Design review: a 91-residue minibinder against a bacterial resolvase

Target, a resolvase from Ligilactobacillus equi (possibly one domain of it): MLKPKEVSQILDVSVKTLQRWDAKGILVAQRTGHNRRFYSQDQIDKFLQNNSERLEIVSLKGLTSRQQAIIKDLLTDFRKANQVTR
Starting binder: MSAEEKIREIIEDALGALYNRDIEFYDDENYIYIEAGEDYEESDKEAARVVKKALEAAVEALKSGKADDEDLKKFLKSEFSGYIDKYRRAQ

Computed backbone of the complex, before any changes:
């Protein structure tokens, strides 16, 4: 059984994102008798098969905090562009 | 083709793909996520992919150090402001 940190390393995502995905039903964690999250390898394999086509991830690793802020600000522009009526 | 011209083309492709698509954008820590909805269509998936390409091009430009970060910010933002202003006025 895989712990959240192990899954975060396999998927190259944050543990915070795993918690959000669990809450949203995207990748639902199993629980121990002590209410700790764990995942099976089968869950991870199925997740990768089923969501690779509808999920895109961009890594900001290696950028300074200022550079990351520049990139994250562009999301506001993309959201506005998506709402434009032509 | 210059690096700036290439980035401009990629951003213009992303802007052309965005038209009320069923996609969500969010970020945490060192990541940006672009998710198509459960009932996504091919156009939603393509929009997510093209936006990813635009963001990756911007990330690579910043990492390269060839341009000043604030100059690059102004360049990137100018592509969006022109597009958004054009269609806001048409409404």
């Amino acid at each position: 059984m895989l712990k959240p940190k192990e899954v975060s390393q396999i998927l190259d995502v944050s543990v915070k994102t795993l918690q959000r995905w669990d809450a949203k039903g995207i990748l639902v964690a199993q629980r121990t008798g002590h209410n700790r999250r764990f995942y099976s390898q089968d869950q991870i394999d199925k997740f990768l098969q089923n969501n690779s086509e509808r999920l895109e991830i961009v890594s900001l690793k290696g950028l300074t905090s200022r550079q990351q802020a520049i990139i994250k600000d562009l999301l506001t522009d993309f959201r506005k562009a998506n709402q434009v009526t032509r | 083709m210059s690096a700036e011209e290439k980035i401009r083309e990629i951003i213009e492709d992303a802007l052309g793909a965005l038209y009320n698509r069923d996609i969500e954008f969010y970020d945490d820590e060192n990541y940006i996520y672009i998710e198509a909805g459960e009932d996504y269509e091919e156009s939603d998936k393509e929009a997510a992919r093209v936006v990813k390409k635009a963001l990756e091009a911007a990330v690579e430009a910043l990492k390269s150090g060839k341009a000043d970060d604030e100059d690059l910010k102004k360049f990137l933002k100018s592509e969006f402001s022109g597009y958004i202003d054009k269609y806001r006025r048409a409404q």

Every structure and every binding outcome described here was computed, not measured, so whether any of these designs really binds is unknown.

The site has three parts. At its center is the target's exposed strand, L55 to S59, which the binder's second strand (Y31 to A36) extends through backbone hydrogen bonds. On one side lies a greasy patch formed by the target's I70, I71, L74, L75 and F78, covered by the binder's helices 2 and 3. On the other lies a basic helix carrying the target's R20 and K24, with W21 between them and the acidic D12 nearby. The binder's first strand and the loop before it run along the target's K72, R79 and N82. Each trial below was made on the incumbent, the best design so far, and compared with it.

Trial 1 was Y26E, in the binder's first strand. Y26 lay against the target's R20 with its aromatic ring. The substitution came out ahead in the prediction, and E26 became part of the incumbent. The glutamate still rested on R20. A likely reason is charge: an acid should suit a surface that holds both R20 and K24 better than a neutral ring does.

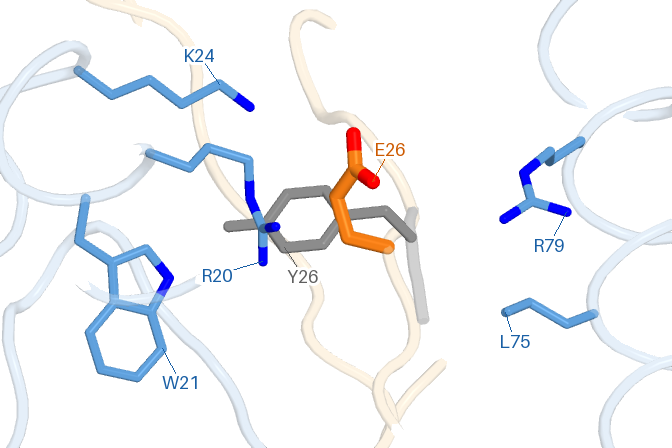
Close-up of Y26E near the target's R20, W21, K24, L75 and R79, with the old side chain gray, the new one orange and the target's residues blue. Each close-up shows one of several predicted models, with close polar atoms joined by dashes; a bond that most other predictions lack is treated as absent in the text.

Trial 2 was K52I, in the binder's helix 2. K52 packed against the target's E56 and V58 and formed a salt bridge with E56. The variant was a poorer predicted binder, so K52 stayed. I52 kept the packing and added I57, but an isoleucine cannot pair with E56, and that lost charge pairing probably outweighed the extra greasy contact.

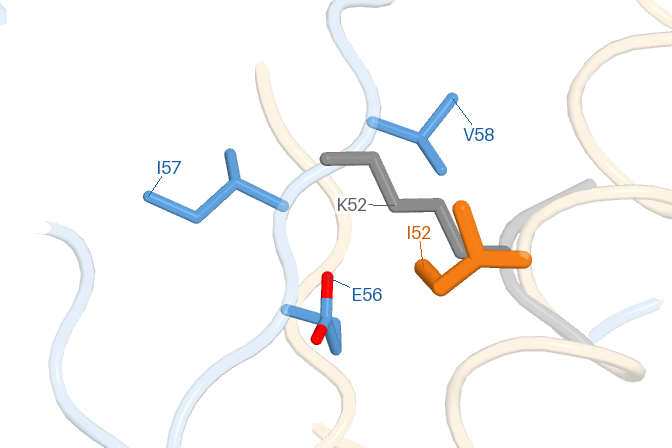
Close-up of K52I beside the target's E56, I57 and V58.

Trial 3 was K73L, in the binder's helix 3, where K73 packed on the target's I70. The substitution was predicted to be harmless, with no real change in affinity, and the incumbent stood. L73 made only slight contact with the target's D73. The lysine had no charge partner on the target, which may be why so little was lost.

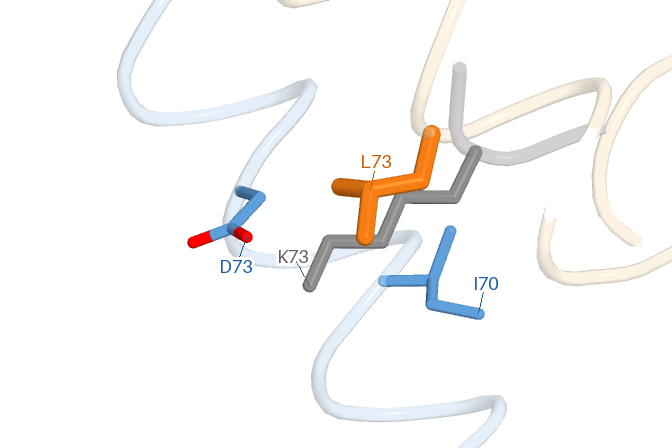
Close-up of K73L with the target's I70 and D73.

Trial 4 joined A36K, at the end of the second strand, to G37P in the loop after it. A36 made backbone hydrogen bonds to the target's R54 and packed on it; G37 only brushed R54. Predicted affinity decreased, and neither substitution was kept. K36 held the R54 bonds and gained both a salt bridge with the target's E56 and a hydrogen bond to the backbone of E53, while P37 changed little. These contacts don't account for the loss, and the pair doesn't show which substitution caused it.

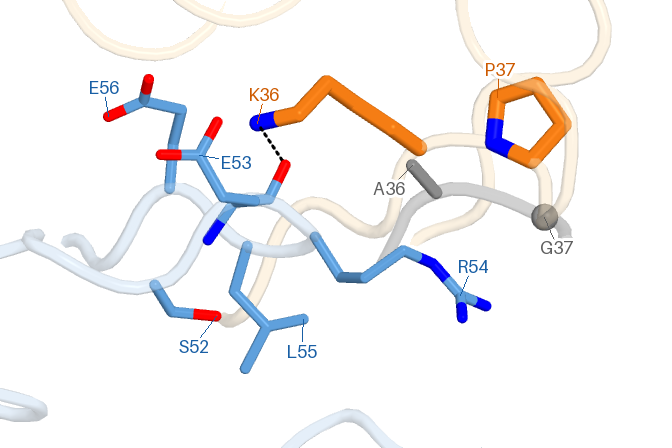
Close-up of A36K and G37P near the target's S52, E53, R54, L55 and E56.

Trial 5 paired L18M, in the loop before the first strand, with E35Q in the second strand. L18 packed on the target's F78, A81 and N82. E35 made salt bridges with R20 and K24 and a hydrogen bond to W21. The pair was predicted to be harmful, and the incumbent remained. M18 kept its packing, but Q35 lost all its polar contacts and lay against R54 and L55 instead. Glutamine carries no charge to offer R20 and K24, a plausible reason, though the trial can't separate the two substitutions.

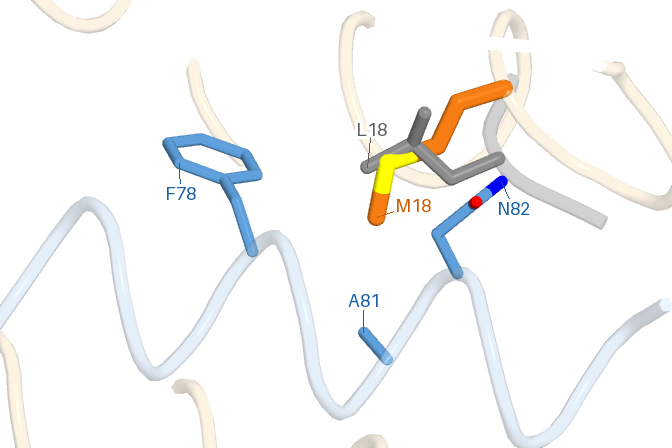
Close-up of L18M at the target's F78, A81 and N82, with the old binder laid onto the new pose.

Trial 6 combined D27S, in the first strand, with E35R. D27 made salt bridges with the target's K72 and R79; E35 had the same basic partners as before. The variant fell behind in the prediction and was dropped. S27 kept only a backbone hydrogen bond to R20, and R35 packed on I26 and L55. E26 picked up salt bridges with R20 and K24, evidently not enough to compensate. Both substitutions removed an acid facing basic residues, which probably explains the loss, but their shares are unknown.

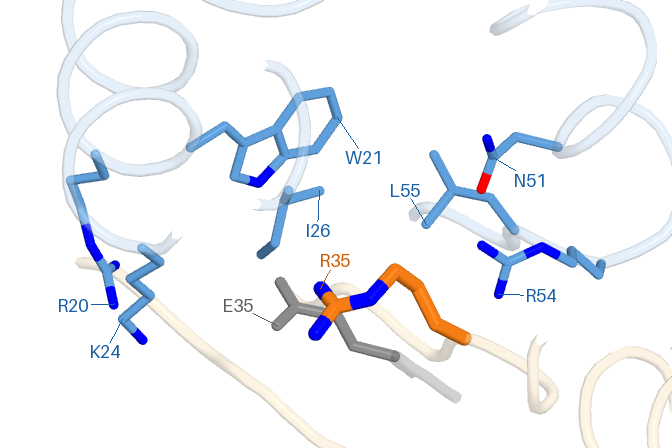
Close-up of E35R among the target's R20, W21, K24, I26, N51, R54 and L55.

Trial 7 was D69E, near the start of helix 3. D69 hydrogen-bonded to the target's Q67 and packed on it. The prediction showed essentially no change, and D69 was retained. E69 kept the Q67 contacts and added a salt bridge with R66. The binder's E70 already paired with R66, so a second acid there may have added little.

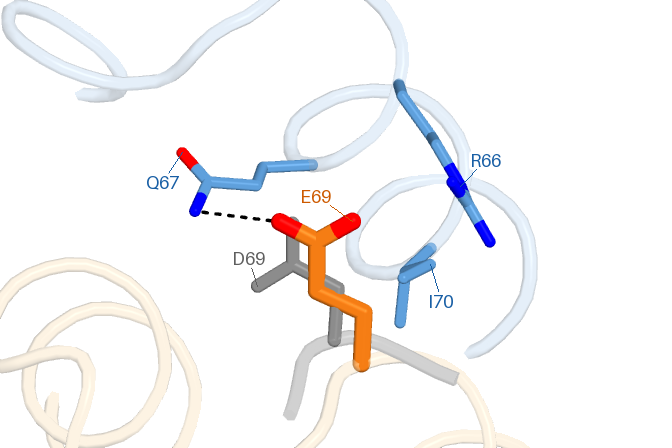
Close-up of D69E with the target's R66, Q67 and I70.

Trial 8 was E56R, in helix 2, reversing the charge of a residue that packed on the target's V58. This too was predicted to be neutral, and E56 stayed. R56 made the same contact. With no charged partner at this spot, the sign of the charge seems to matter little.

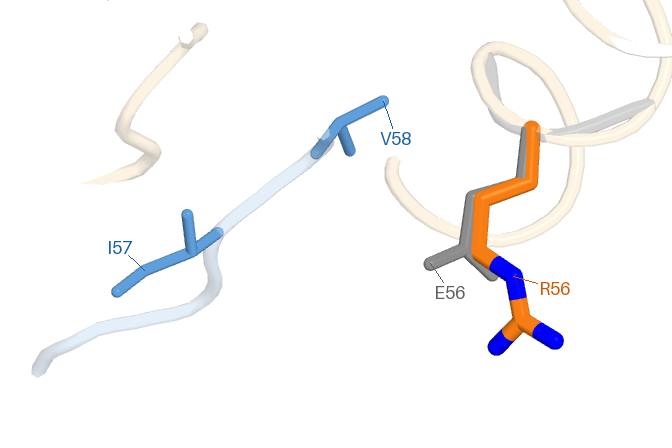
Close-up of E56R by the target's I57 and V58.

Trial 9 brought together I11V, in helix 1, and L55R, in helix 2. I11 made slight contact with the target's L74 and F78; L55 sat firmly on V58, L74 and F78. The result was a large predicted loss, and the incumbent held. V11 had no steady contact. R55 still packed on the greasy patch and hydrogen-bonded to the backbone of I71 and L74, but placing a charge among greasy side chains is costly. That is the likelier cause, though the trial doesn't isolate it.

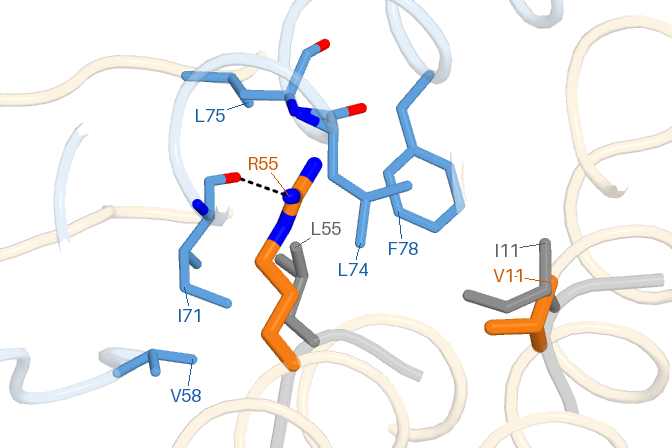
Close-up of L55R and I11V at the target's V58, I71, L74, L75 and F78.

Trial 10 made E29T, between the two strands, together with G37W. E29 lightly touched the target's Q68 and K72, and G37 lightly touched R54. The pair was a poorer predicted binder and went no further. W37 in fact spread over W21, I26, F47, N51, R54 and L55, while T29 made a backbone hydrogen bond to K72. The binder's loop around L18 to N20 also shifted its bonds toward the target's T85. More contact did not mean better predicted binding here, and the contacts don't say why.

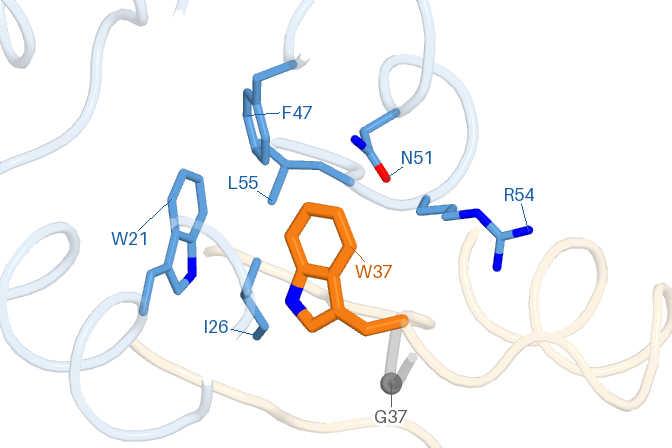
Close-up of G37W near the target's W21, I26, F47, N51, R54 and L55, with the old binder laid onto the new pose.

Trial 11 set Y31K, at the start of the second strand, alongside E56K in helix 2. Y31 hydrogen-bonded to the target's D12 and K61 and packed on D12, I57, S59 and K61; E56 packed on V58. A predicted gain followed, and both lysines entered the incumbent. K31 formed a salt bridge with D12 and a hydrogen bond to its backbone, while K56 stayed on V58. Pairing a positive charge with D12 is the likely benefit. The earlier neutral result for E56R hints that position 56 contributed less, but Y31K was never tried alone.

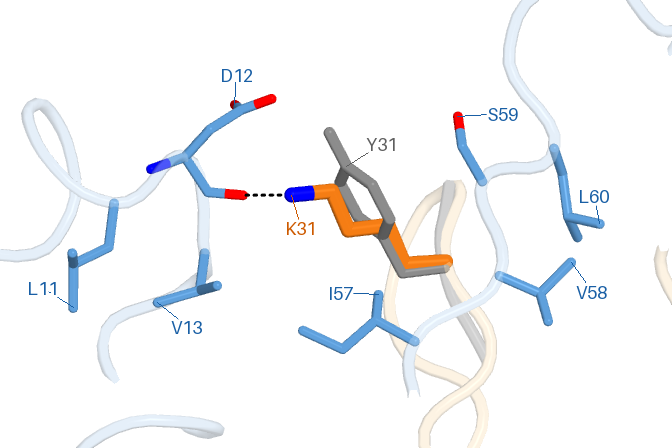
Close-up of Y31K with the target's L11, D12, V13, I57, V58, S59 and L60.

Trial 12 was L55M. L55 packed on the target's V58, L74, L75 and F78. Predicted affinity decreased sharply, so the leucine stayed. M55 touched the same four residues, so its direct contacts don't explain the size of the drop. Elsewhere, G16 lost its backbone hydrogen bond to R86 and D27 its salt bridge with R79.

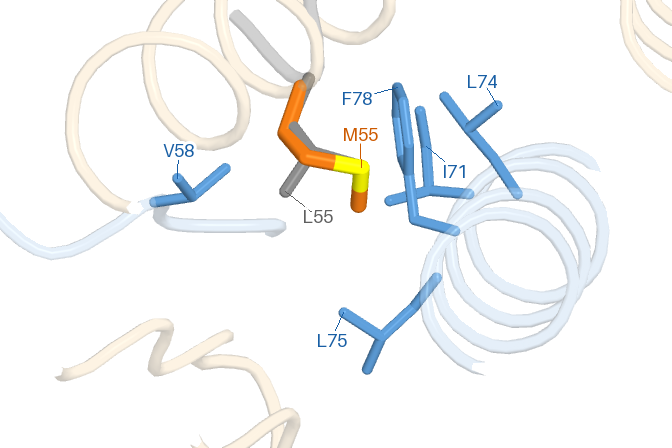
Close-up of L55M at the target's V58, I71, L74, L75 and F78.

Trial 13 tested A36K alone, with A36 again bonded to the backbone of R54 and packed on that residue. It proved neutral in the prediction, and the incumbent was unchanged. K36 kept those contacts and added a hydrogen bond to the backbone of the target's E53, but the binder's K45 lost its salt bridge with E53, perhaps canceling the gain. The result casts some suspicion on G37P in the earlier pair, although the incumbent had changed in between.

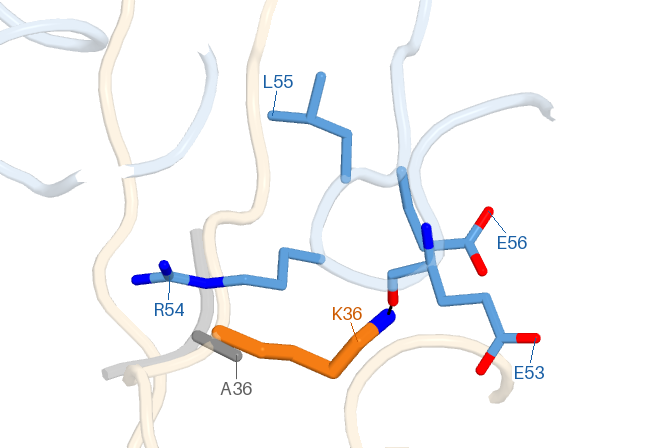
Close-up of A36K near the target's E53, R54, L55 and E56.

Trial 14 coupled I32V, in the second strand, with Y87R near the binder's end. I32 paired with the target's V58 through the backbone and packed on L60 and L75; Y87 had no steady contact. The combination was predicted to be harmful and was set aside. V32 kept every contact, and R87 gained a hydrogen bond to the backbone of A81 and packing on V84. Valine's smaller side chain may fill the space less well, but neither substitution was isolated.

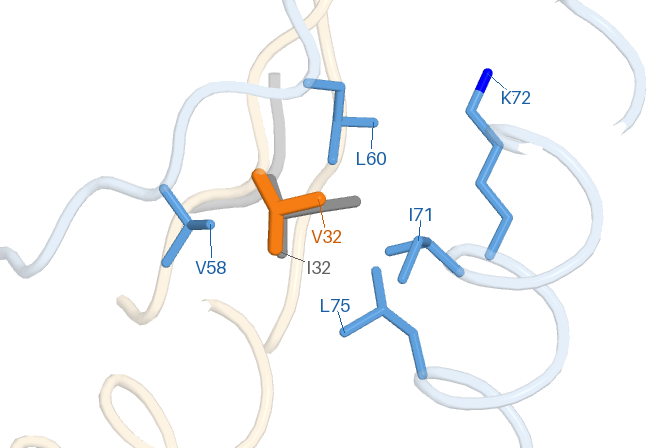
Close-up of I32V by the target's V58, L60, I71, K72 and L75.

Trial 15 linked N30D, just before the second strand, with I34H within it. N30 paired with the backbone of the target's L60 and packed on K61; I34 paired with the backbone of E56 and packed on it. The predicted loss was large, and the incumbent stayed. The modelled complex was too uncertain to read any contacts for D30 or H34, so no cause can be given.

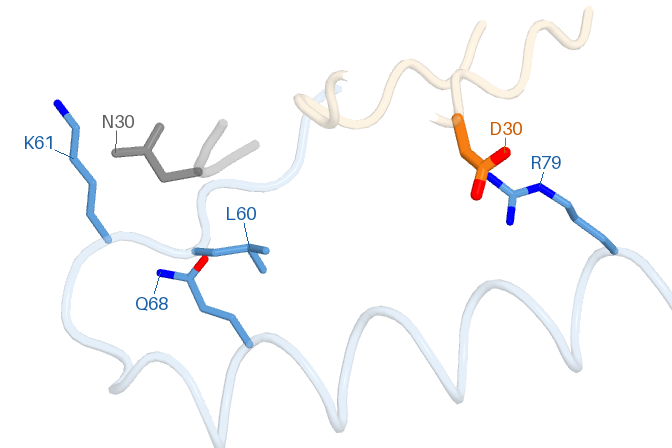
Close-up of N30D near the target's L60, K61, Q68 and R79, with the variant laid onto the earlier design's pose.

Trial 16 merged F80L and I84M, both in helix 3. F80 packed on the target's D77, K80 and A81; I84 just reached V84. Binding was predicted to be much weaker, and neither was adopted. L80 moved onto L74, D77 and F78, and M84 packed on K80 and A81. Losing the broad aromatic ring at position 80 may be the reason, but the two changes can't be separated.

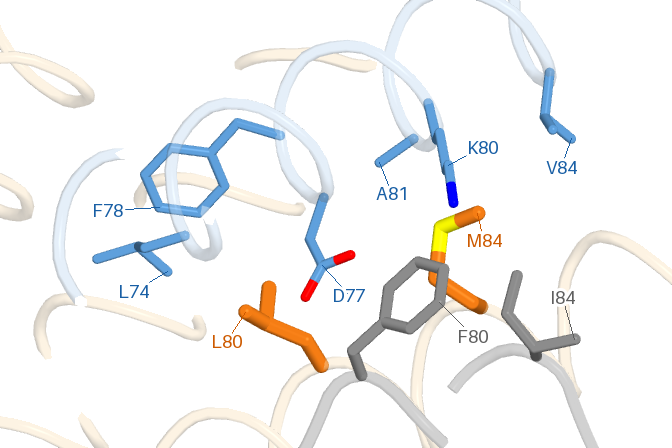
Close-up of F80L and I84M at the target's L74, D77, F78, K80, A81 and V84.

Trial 17 was I34L. I34 paired with the backbone of the target's E56 and packed on its side chain. The variant came out far behind in the prediction, and I34 remained. L34 made the same contacts, and the two side chains match in size and polarity, so the contacts leave this large drop unexplained.

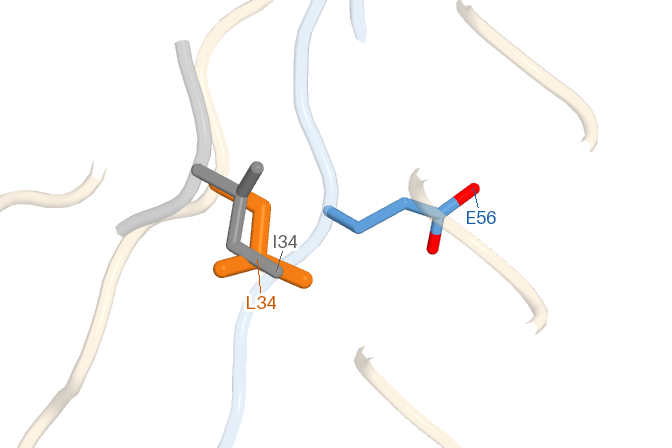
Close-up of I34L beside the target's E56.

The overall best was therefore the design from trial 11, carrying Y26E, Y31K and E56K, with a large predicted gain over the start.

Final binder: MSAEEKIREIIEDALGALYNRDIEFEDDENKIYIEAGEDYEESDKEAARVVKKALKAAVEALKSGKADDEDLKKFLKSEFSGYIDKYRRAQ

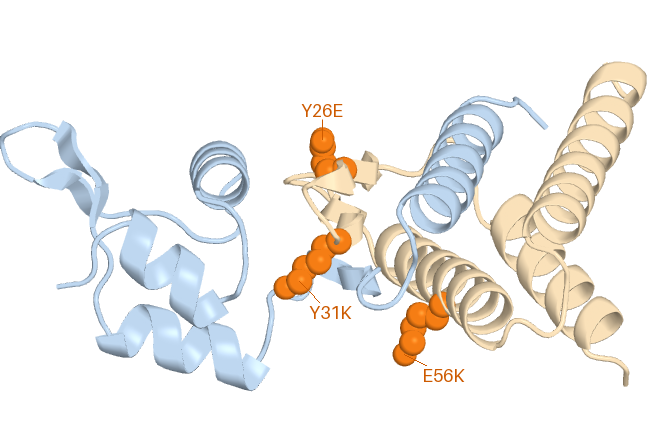
The whole final complex, with the target pale blue, the binder pale orange and the side chains that differ from the start shown as orange spheres.

For this target, the predictions favor a binder that matches charge at the rim and keeps its greasy core intact. Facing the target's R20 and K24, positions 26 and 35 call for acids; E26 was a gain on its own, while the losses at E35 always came with a second substitution. D27, facing K72 and R79, looks similar, with the same doubt. Near the target's D12, a lysine at 31 is favored, though it was tested only with E56K. K52 should stay positive to pair with the target's E56. L55 belongs on the greasy patch: even methionine was costly there, and arginine did badly in a pair. I34 should be kept, since leucine alone was much worse, and I32 and F80 are best left alone until tested singly. Positions 56, 69 and 73 tolerated the single changes tried, as did 36 with lysine, so they offer room for other needs. Avoid uncharged replacements where a salt bridge exists, be wary of replacing G37, and don't take added contacts as a sign of better binding.